# A nanobody on a nucleotidyltransferase domain: side chains at the interface

## The acidic helix and its surroundings

An aspartate stands out on the surface considered here. It sits on a helix between lysines and greasy residues, and the second binding loop of the starting nanobody gathers around it. The target is a nucleotidyltransferase domain-containing protein from *Desulfobacter postgatei*, possibly one domain of the full protein. The binder is a single-domain antibody that uses three loops, CDR1, CDR2 and CDR3.

Target sequence: MAEIPNTILKSVKDYILLLNQNGLMISKAFLFGSYAKGNFSDLSDIDLSLVSSQFEGIRFNDRNRIRKYKFQVNSDIEPMPFREEDFTQEDPFVREILETGFRII

Starting nanobody: EVQLAESGGGLVEPGGSLRLSCAASGRTISDYVVGWGRQAPGKQRELVATILLGDSPLYVDSVKGRFTISRDNAKNTVYLQMNSLKPEDTAVYYCNALELFRGGRVEESWGQGTQVTVSS

The predicted pose of the binder on its target:
Amino acid sequence: MAEIPNTILKSVKDYILLLNQNGLMISKAFLFGSYAKGNFSDLSDIDLSLVSSQFEGIRFNDRNRIRKYKFQVNSDIEPMPFREEDFTQEDPFVREILETGFRII
Amino acid sequence: EVQLAESGGGLVEPGGSLRLSCAASGRTISDYVVGWGRQAPGKQRELVATILLGDSPLYVDSVKGRFTISRDNAKNTVYLQMNSLKPEDTAVYYCNALELFRGGRVEESWGQGTQVTVSS
Repeated sequence: MAEIPNTILKSVKDYILLLNQNGLMISKAFLFGSYAKGNFSDLSDIDLSLVSSQFEGIRFNDRNRIRKYKFQVNSDIEPMPFREEDFTQEDPFVREILETGFRII
Repeated sequence: EVQLAESGGGLVEPGGSLRLSCAASGRTISDYVVGWGRQAPGKQRELVATILLGDSPLYVDSVKGRFTISRDNAKNTVYLQMNSLKPEDTAVYYCNALELFRGGRVEESWGQGTQVTVSS
């Protein structure tokens, strides 16, 4: 089982803290994709699910709200926003994140 | 808990320089996102400089090119070098530290503040 590099963990924590500093409170966050599976490379995206009650549930608006902060931290971060009520086992995609993802917070 | 103590404030003429120091105790500063905020009379406190866990500095536009944040982990101290000071920079400057806990809780610590006055 491959460990997630400490530099990746720091980048993700910095991103979450920067969102909090700018008024967006994240309640849960998981890495998924190649980093969660341990098959990442230097070219891999950092797939990061983010849960907040402040997301409105419109993907374009929610992603646009948080996109700019990744460039201050690590441009490889690919954030995927979820409302609290949408982050449930009923969604097969969320179920995979919950079952196989690496929980940050 | 981390405890933060600022120093280095004072009275300076426009165009002058000051270096602020923030000594941390109780915890190692390297585990925190640290920064400097300021509060002018009658205004809300604003962050002006931050240094991330990955050591990248961030600045608000009004201080870019004039202020430099740095961290010395061996001395457990954060610095703010302020150059080309303007009257608009007059404020109480506060050091701050943020820690992210599991469950999403963020703890924020502030120091007591140090006064910077830019006036002729």

Residue numbers simply count along each chain as shown. The aspartate is the target's Asp14. In the starting design, the binder's Leu52 and Leu53 pack against it, and the backbones of Leu53 and Gly54 hydrogen-bond to it. Nearby, the binder's Val33, Leu98, Leu100 and Val106 cover a mostly hydrophobic stretch of the target that includes Leu17 and Ile105, while Leu58 rests on Gln72 at the side.

Every complex described here is a computer model, and every effect on binding is a prediction scored from such models, not a measurement. Each step alters the working design, meaning the best design so far.

## The CDR3 loop over Leu17 and Ile105

Step 1 makes the edit G104W. The binder's Gly104, in CDR3, only grazes the target's Ile26, Ser27 and Ile105. The edit is predicted to weaken binding, so the working design keeps glycine. The model finds no reliable placement for Trp104, so its contacts cannot be read. A likely reason is size: a large aromatic ring replaces a residue with no side chain where the loop runs close to the target.

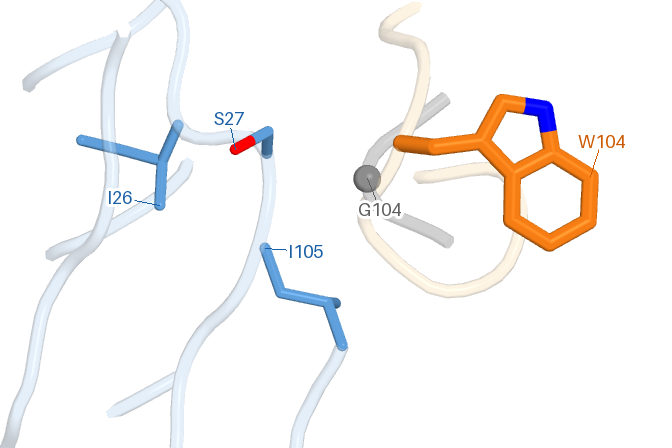
Close-up of G104W, with the old side chain in gray, the new one in orange and the target's Ile26, Ser27 and Ile105 in blue. Only one of the repeated predictions is pictured each time, with dashes for its possible hydrogen bonds; the description keeps to bonds found in a majority of the models.

Step 2 turns to the binder's Leu100, also in CDR3, with the edit L100M. The leucine packs against the target's Lys13, Ile16, Leu17 and Ile105. Predicted affinity is lower with methionine, and Leu100 stays. The new side chain has no dependable modelled position. Since methionine is also hydrophobic, the likely issue is shape: its long, unbranched chain may fill this spot less well than leucine.

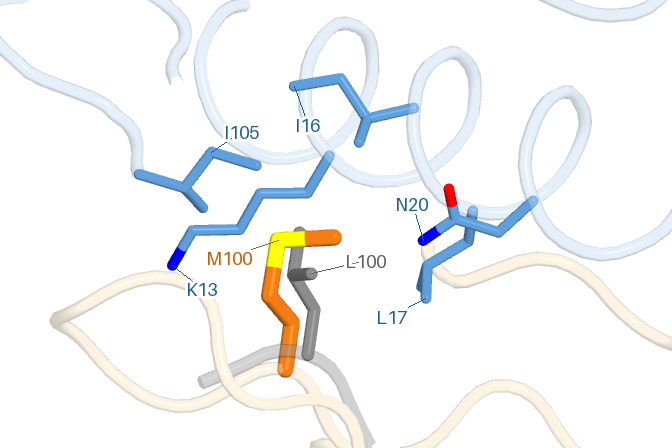
Close-up of L100M beside the target's Lys13, Ile16, Leu17, Asn20 and Ile105.

Step 3 combines L100F with R102H. Leu100 has the contacts just described, while the binder's Arg102 lightly touches the target's Arg103, Ile104 and Ile105. The pair is predicted to be deleterious, and neither edit is kept. Neither new residue is placed with confidence. The flat phenylalanine ring may suit the leucine's site poorly, but the histidine could share the blame, and this step cannot divide it.

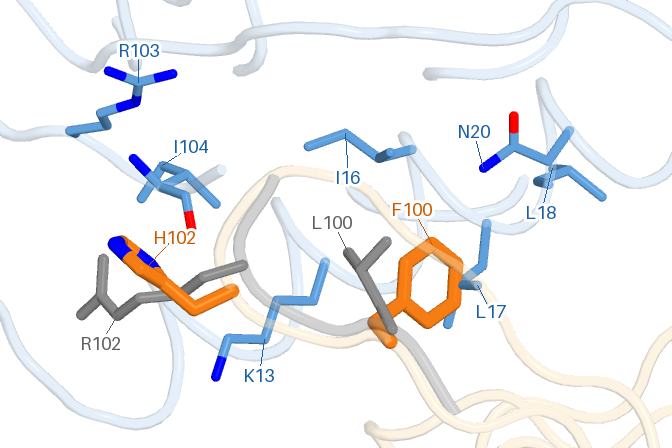
Close-up of L100F and R102H laid onto the earlier design's pose, with the target's Lys13, Ile16, Leu17, Leu18, Asn20, Arg103 and Ile104.

Step 4 makes L100Y alone, again replacing the leucine that packs on Lys13, Ile16, Leu17 and Ile105 of the target. This edit is predicted to weaken binding, and the working design is unchanged. Tyr100 has no trustworthy pose. Tyrosine brings both a bulky ring and a polar hydroxyl to a largely hydrophobic site, and either could plausibly cost affinity.

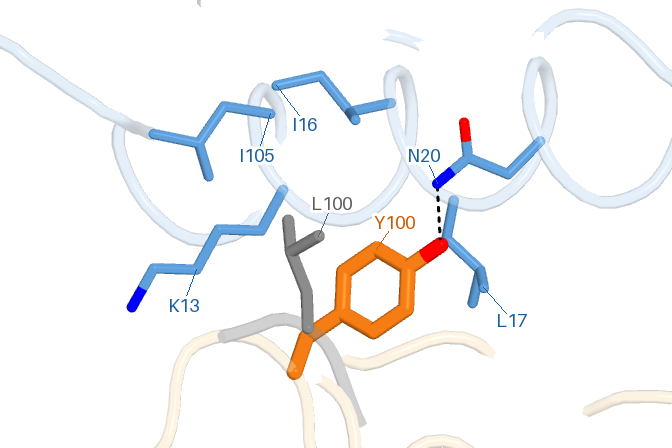
Close-up of L100Y, showing the target's Lys13, Ile16, Leu17, Asn20 and Ile105.

Step 5 pairs L58Y with L100F. The binder's Leu58, in CDR2, packs on the target's Gln72, at some distance along the interface from the patch under Leu100. Together the edits give lower predicted affinity, and both leucines remain. The model is unsure of both aromatic side chains. The result fits the idea that a ring is a poor replacement for Leu100, but it does not show what L58Y does by itself.

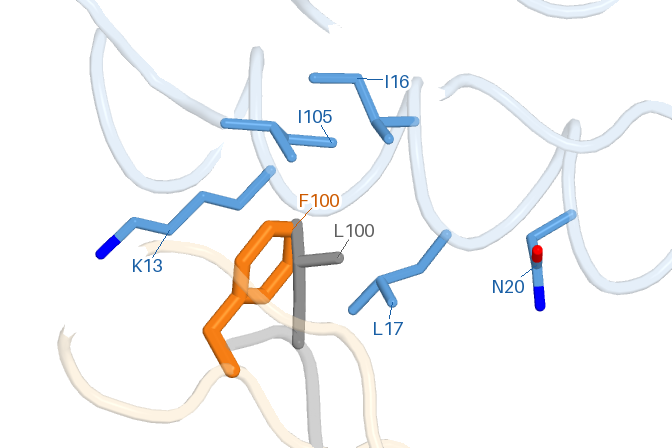
Close-up of L100F from this step, with the target's Lys13, Ile16, Leu17, Asn20 and Ile105.

Step 6 joins L100H to G104V. One edit replaces the leucine on the Lys13, Ile16, Leu17 and Ile105 patch; the other adds a side chain to the glycine that grazes Ile26, Ser27 and Ile105. The combination is predicted to be deleterious and is not adopted. No firm placement emerges for either residue. Histidine is more polar than leucine, which probably suits the hydrophobic part of the patch badly, though valine's share is unknown.

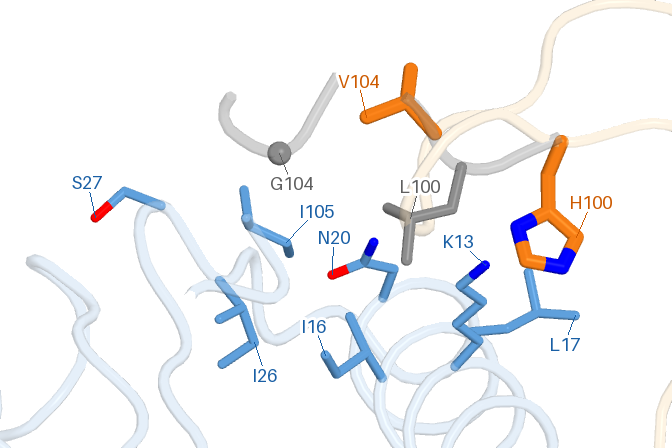
Close-up of L100H and G104V near the target's Lys13, Ile16, Leu17, Ile26, Ser27, Asn20 and Ile105.

## CDR1, behind the contact surface

Step 7 makes the edit V34A. The binder's Val34 lies in CDR1, next to the contacting Val33, but has no steady contact with the target itself. The smaller residue is predicted to strengthen binding, and V34A is carried forward. Ala34 makes no steady target contact either, so the contacts do not explain the gain. Any benefit presumably arises indirectly, within the nanobody.

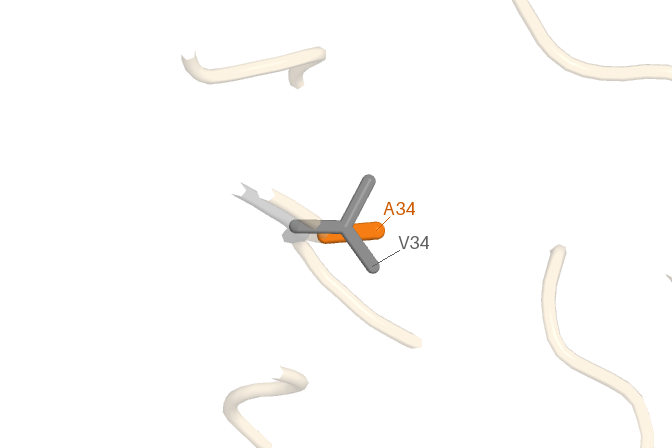
Close-up of V34A, where no target residue lies close enough to be drawn.

## The CDR3 arm and the flanking leucines

Step 8 makes R102S. In the working design, the binder's Arg102 packs on the target's Ile105 and sits near the target's Arg103, which carries the same positive charge. The edit is predicted to be neutral, and the working design retains arginine. Ser102 has no steady contact with the target. One reading is that losing the packing offsets the relief from two like charges sitting close together.

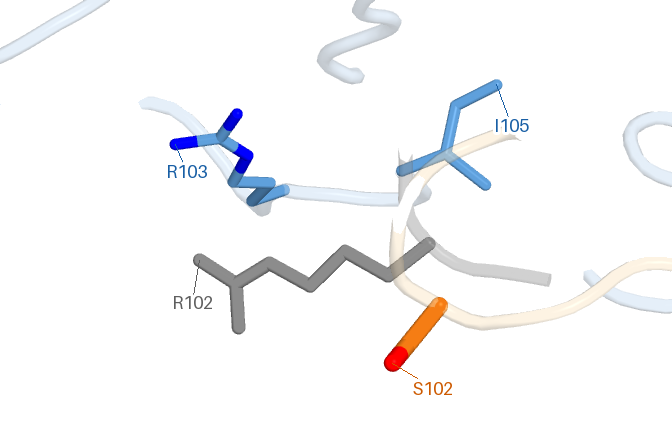
Close-up of R102S, with the target's Arg103 and Ile105.

Step 9 brings together L58T and L100I. Here the binder's Leu58 touches the target's Leu18 and Gln72 only lightly, while Leu100 still packs on Lys13, Ile16, Leu17 and Ile105. Predicted affinity is much lower, and both leucines stay. Neither replacement has a confident position. Isoleucine matches leucine in size and greasiness but branches differently, so shape may matter at position 100; the shorter, more polar Thr58 may contribute as well.

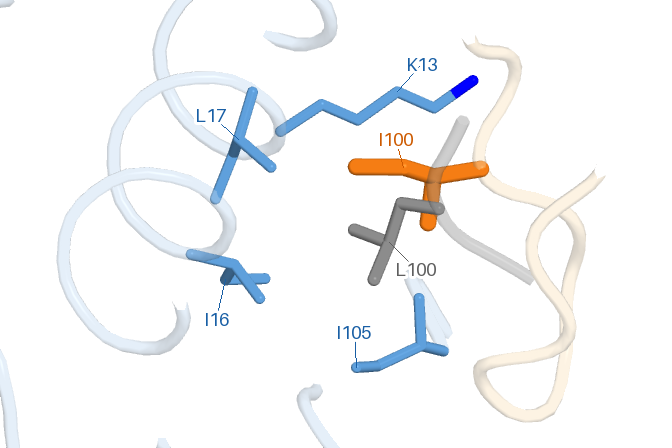
Close-up of L100I from this step, beside the target's Lys13, Ile16, Leu17 and Ile105.

## The CDR2 leucine beside Asp14

Step 10 makes L52V. The binder's Leu52, in CDR2, packs against the target's Asp14. The edit is predicted to weaken binding strongly, and leucine remains. Val52 cannot be placed reliably. Valine is still hydrophobic, so the more likely problem is its smaller side chain, which may not fill the space that leucine occupies.

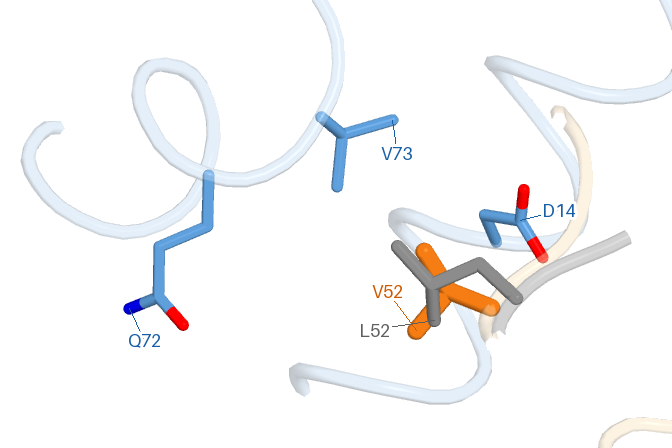
Close-up of L52V laid onto the earlier design's pose, with the target's Asp14, Gln72 and Val73.

Step 11 makes L52P at the same position, again removing the leucine that packs on Asp14. Proline is predicted to be strongly deleterious, and the working design does not change. Its modelled position is uncertain too. Proline is smaller than leucine, and its ring stiffens the backbone, so both reach and loop shape could suffer.

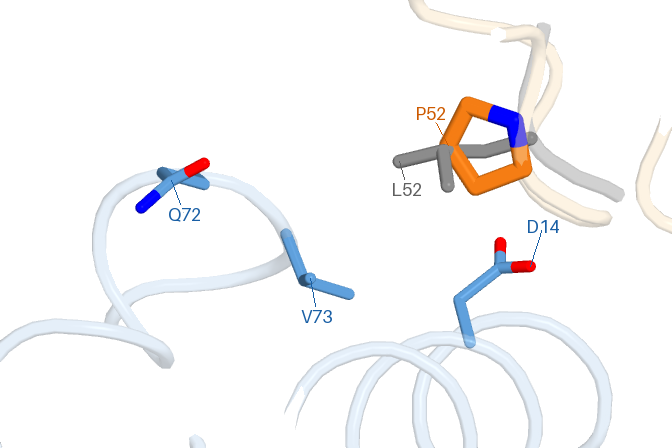
Close-up of L52P laid onto the earlier design's pose, with the target's Asp14, Gln72 and Val73.

## A CDR3 glycine near Ser27

Step 12 makes G103A. The binder's Gly103 brushes the target's Ile26, Ser27 and Ile105. With alanine, predicted affinity is lower, and glycine stays. Ala103 still grazes Ile26 and Ser27 but no longer Ile105. That difference is too small to explain the result securely, though the extra methyl group may be unwelcome in a close-fitting part of the loop.

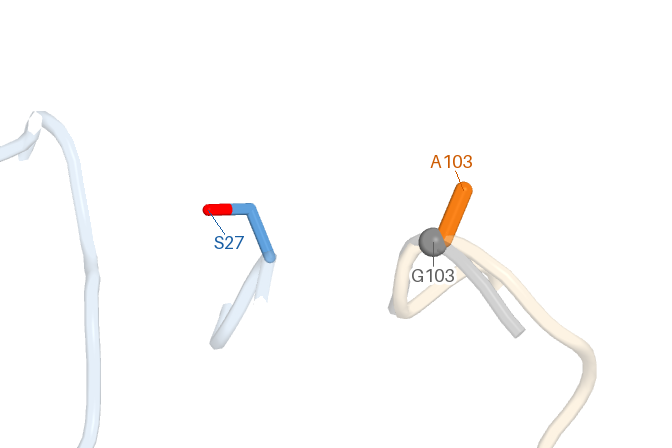
Close-up of G103A, with the target's Ser27.

## CDR2 along Lys10, Lys13 and Asp14

Step 13 makes L53I and G54T together. The binder's Leu53 packs on the target's Lys10, Lys13 and Asp14, and its backbone hydrogen-bonds to Asp14. The neighboring Gly54 makes a backbone hydrogen bond to the same aspartate. The pair is predicted to strengthen binding by a large margin, and both edits enter the working design.

Both backbone hydrogen bonds to Asp14 persist. Ile53 packs on Lys10 and Asp14, though not on Lys13, while Thr54 packs on Lys10 and adds a further hydrogen bond to Asp14. Elsewhere, the binder's Val33 gains packing on Asp14 and Leu52 gains packing on Val73, while Leu98 loses its packing on Gln21. Threonine's polar hydroxyl suits an acidic partner and may explain part of the gain, but the edits are not tested separately.

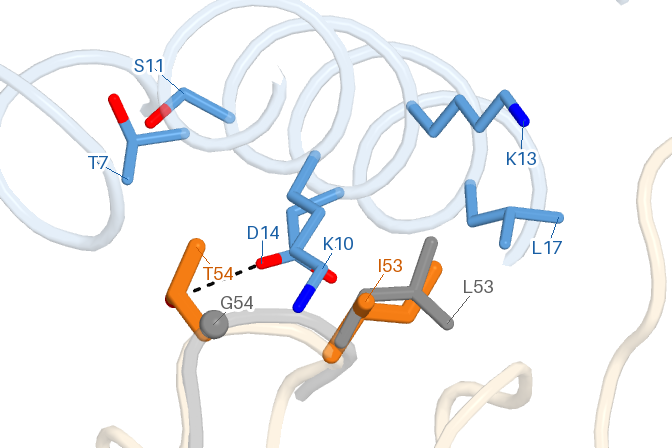
Close-up of L53I and G54T, with the target's Thr7, Lys10, Ser11, Lys13, Asp14 and Leu17.

## CDR3 beside Ile105

Step 14 makes G104D. The binder's Gly104 still only skims the target's Ile26, Ser27 and Ile105. The edit is predicted to be beneficial, and Asp104 joins the working design. Directly, the new residue does little: it lightly touches Ile105 alone.

The clearer changes lie elsewhere. The binder's Asp31 forms a salt bridge with the target's Lys13, Thr50 hydrogen-bonds to Gln21, and Ile53 packs on Lys13. In exchange, Thr54 no longer packs on Lys10, nor Leu100 on Ile16. The benefit may therefore come from a small resettling of the whole interface, with opposite charges now paired at Lys13.

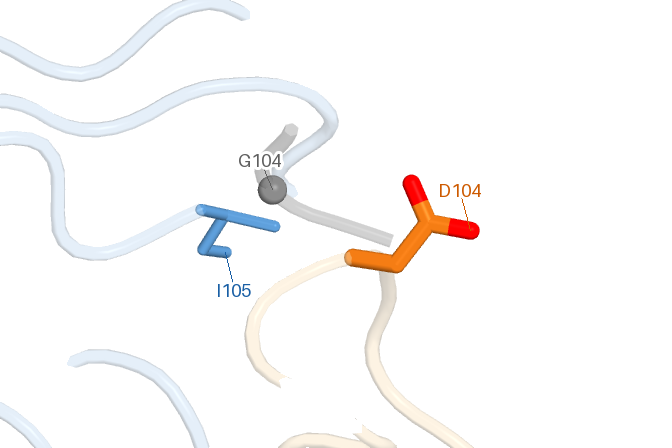
Close-up of G104D, with the old binder laid onto the new pose and the target's Ile105 drawn.

Step 15 makes V106I. The binder's Val106, late in CDR3, packs on the target's Leu17 and Asn20. Predicted affinity is essentially unchanged, and valine is retained. Ile106 keeps both contacts and adds packing on Ile105, while the binder's Leu100 gains Ile104 but gives up Leu17. The slightly larger side chain seems to exchange one piece of hydrophobic packing for another.

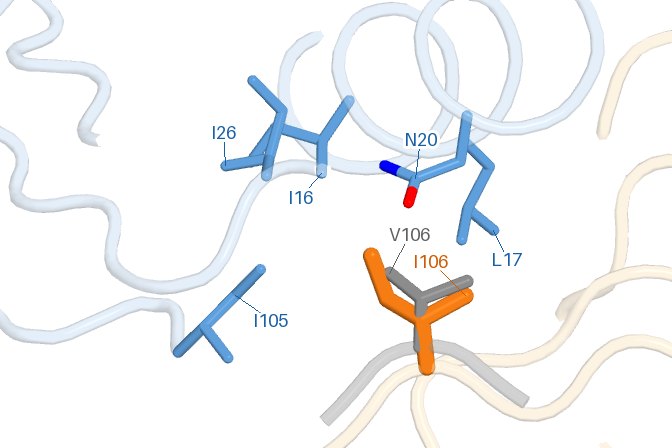
Close-up of V106I, with the target's Ile16, Leu17, Asn20, Ile26 and Ile105.

## CDR2 between Asp14 and Val73

Step 16 makes L52S. In the working design, the binder's Leu52 packs on the target's Asp14 and Val73. Serine is predicted to weaken binding severely, and the leucine stays. Ser52 has no confident placement. Being both small and polar, it probably cannot replace the hydrophobic packing that leucine provides, especially against Val73.

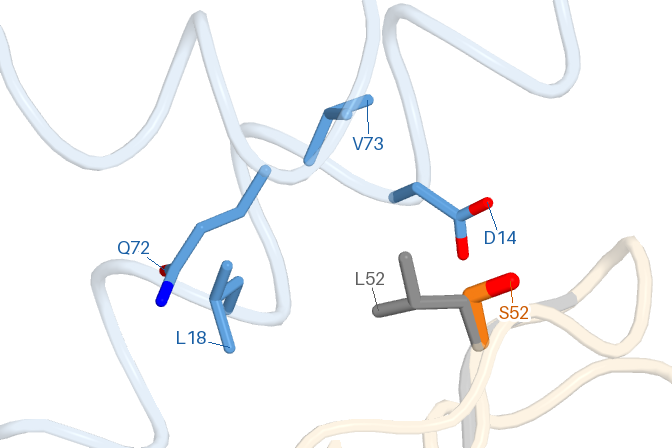
Close-up of L52S laid onto the earlier design's pose, with the target's Asp14, Leu18, Gln72 and Val73.

## The final design

The best design overall is the one reached at step 14. It differs from the starting nanobody by V34A, L53I, G54T and G104D, and its predicted affinity is much higher than the starting design's.

Final nanobody: EVQLAESGGGLVEPGGSLRLSCAASGRTISDYVAGWGRQAPGKQRELVATILITDSPLYVDSVKGRFTISRDNAKNTVYLQMNSLKPEDTAVYYCNALELFRGDRVEESWGQGTQVTVSS

Its interface is modelled with confidence. Asp14 is held by hydrogen bonds from Ile53 and Thr54 and by packing from Val33, Leu52 and Ile53. The target's Gln21 receives hydrogen bonds from the binder's Thr50 and Asn96, and Leu47, in the framework, packs beside it. Leu98, Leu100 and Val106 cover Leu17.

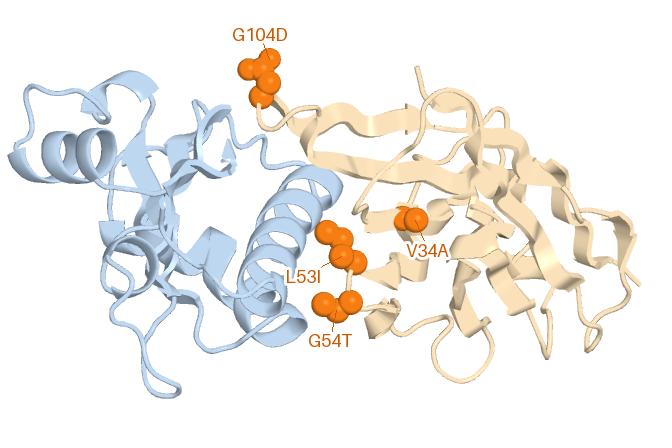
The whole final complex, with the target in pale blue, the binder in pale orange and the side chains that differ from the start as orange spheres.

## What this target wants from a binder

The predictions favor a binder that pairs polar groups with Asp14, Lys13 and Gln21 while covering the hydrophobic surface around Leu17, Val73 and Ile105.

In CDR2, position 52 calls for leucine: valine, proline and serine are all predicted to cost a great deal. Isoleucine at 53 with threonine at 54 is strongly favored as a pair, with threonine's extra hydrogen bond to Asp14 a plausible contributor. Leucine at 58 is the safer choice, but its replacements are tested only alongside changes at 100, so its own importance is unresolved.

In CDR3, leucine at 100 is also favored. Methionine and tyrosine are each predicted to be worse alone, and phenylalanine, histidine and isoleucine fare poorly in combinations. Position 103 favors glycine over alanine. At 104, aspartate is preferred to glycine, whereas tryptophan is unfavorable; valine is seen only with another edit. Position 102 accepts serine in place of arginine, and 106 accepts either valine or isoleucine.

In CDR1, alanine at 34 helps for reasons the contacts do not show. Asp31 is worth preserving for its modelled salt bridge with Lys13, although no step varies it. The main things to avoid are small or polar substitutes for Leu52, replacements for Leu100 chosen only because they are hydrophobic, and bulky aromatic residues where CDR3 passes close to the target.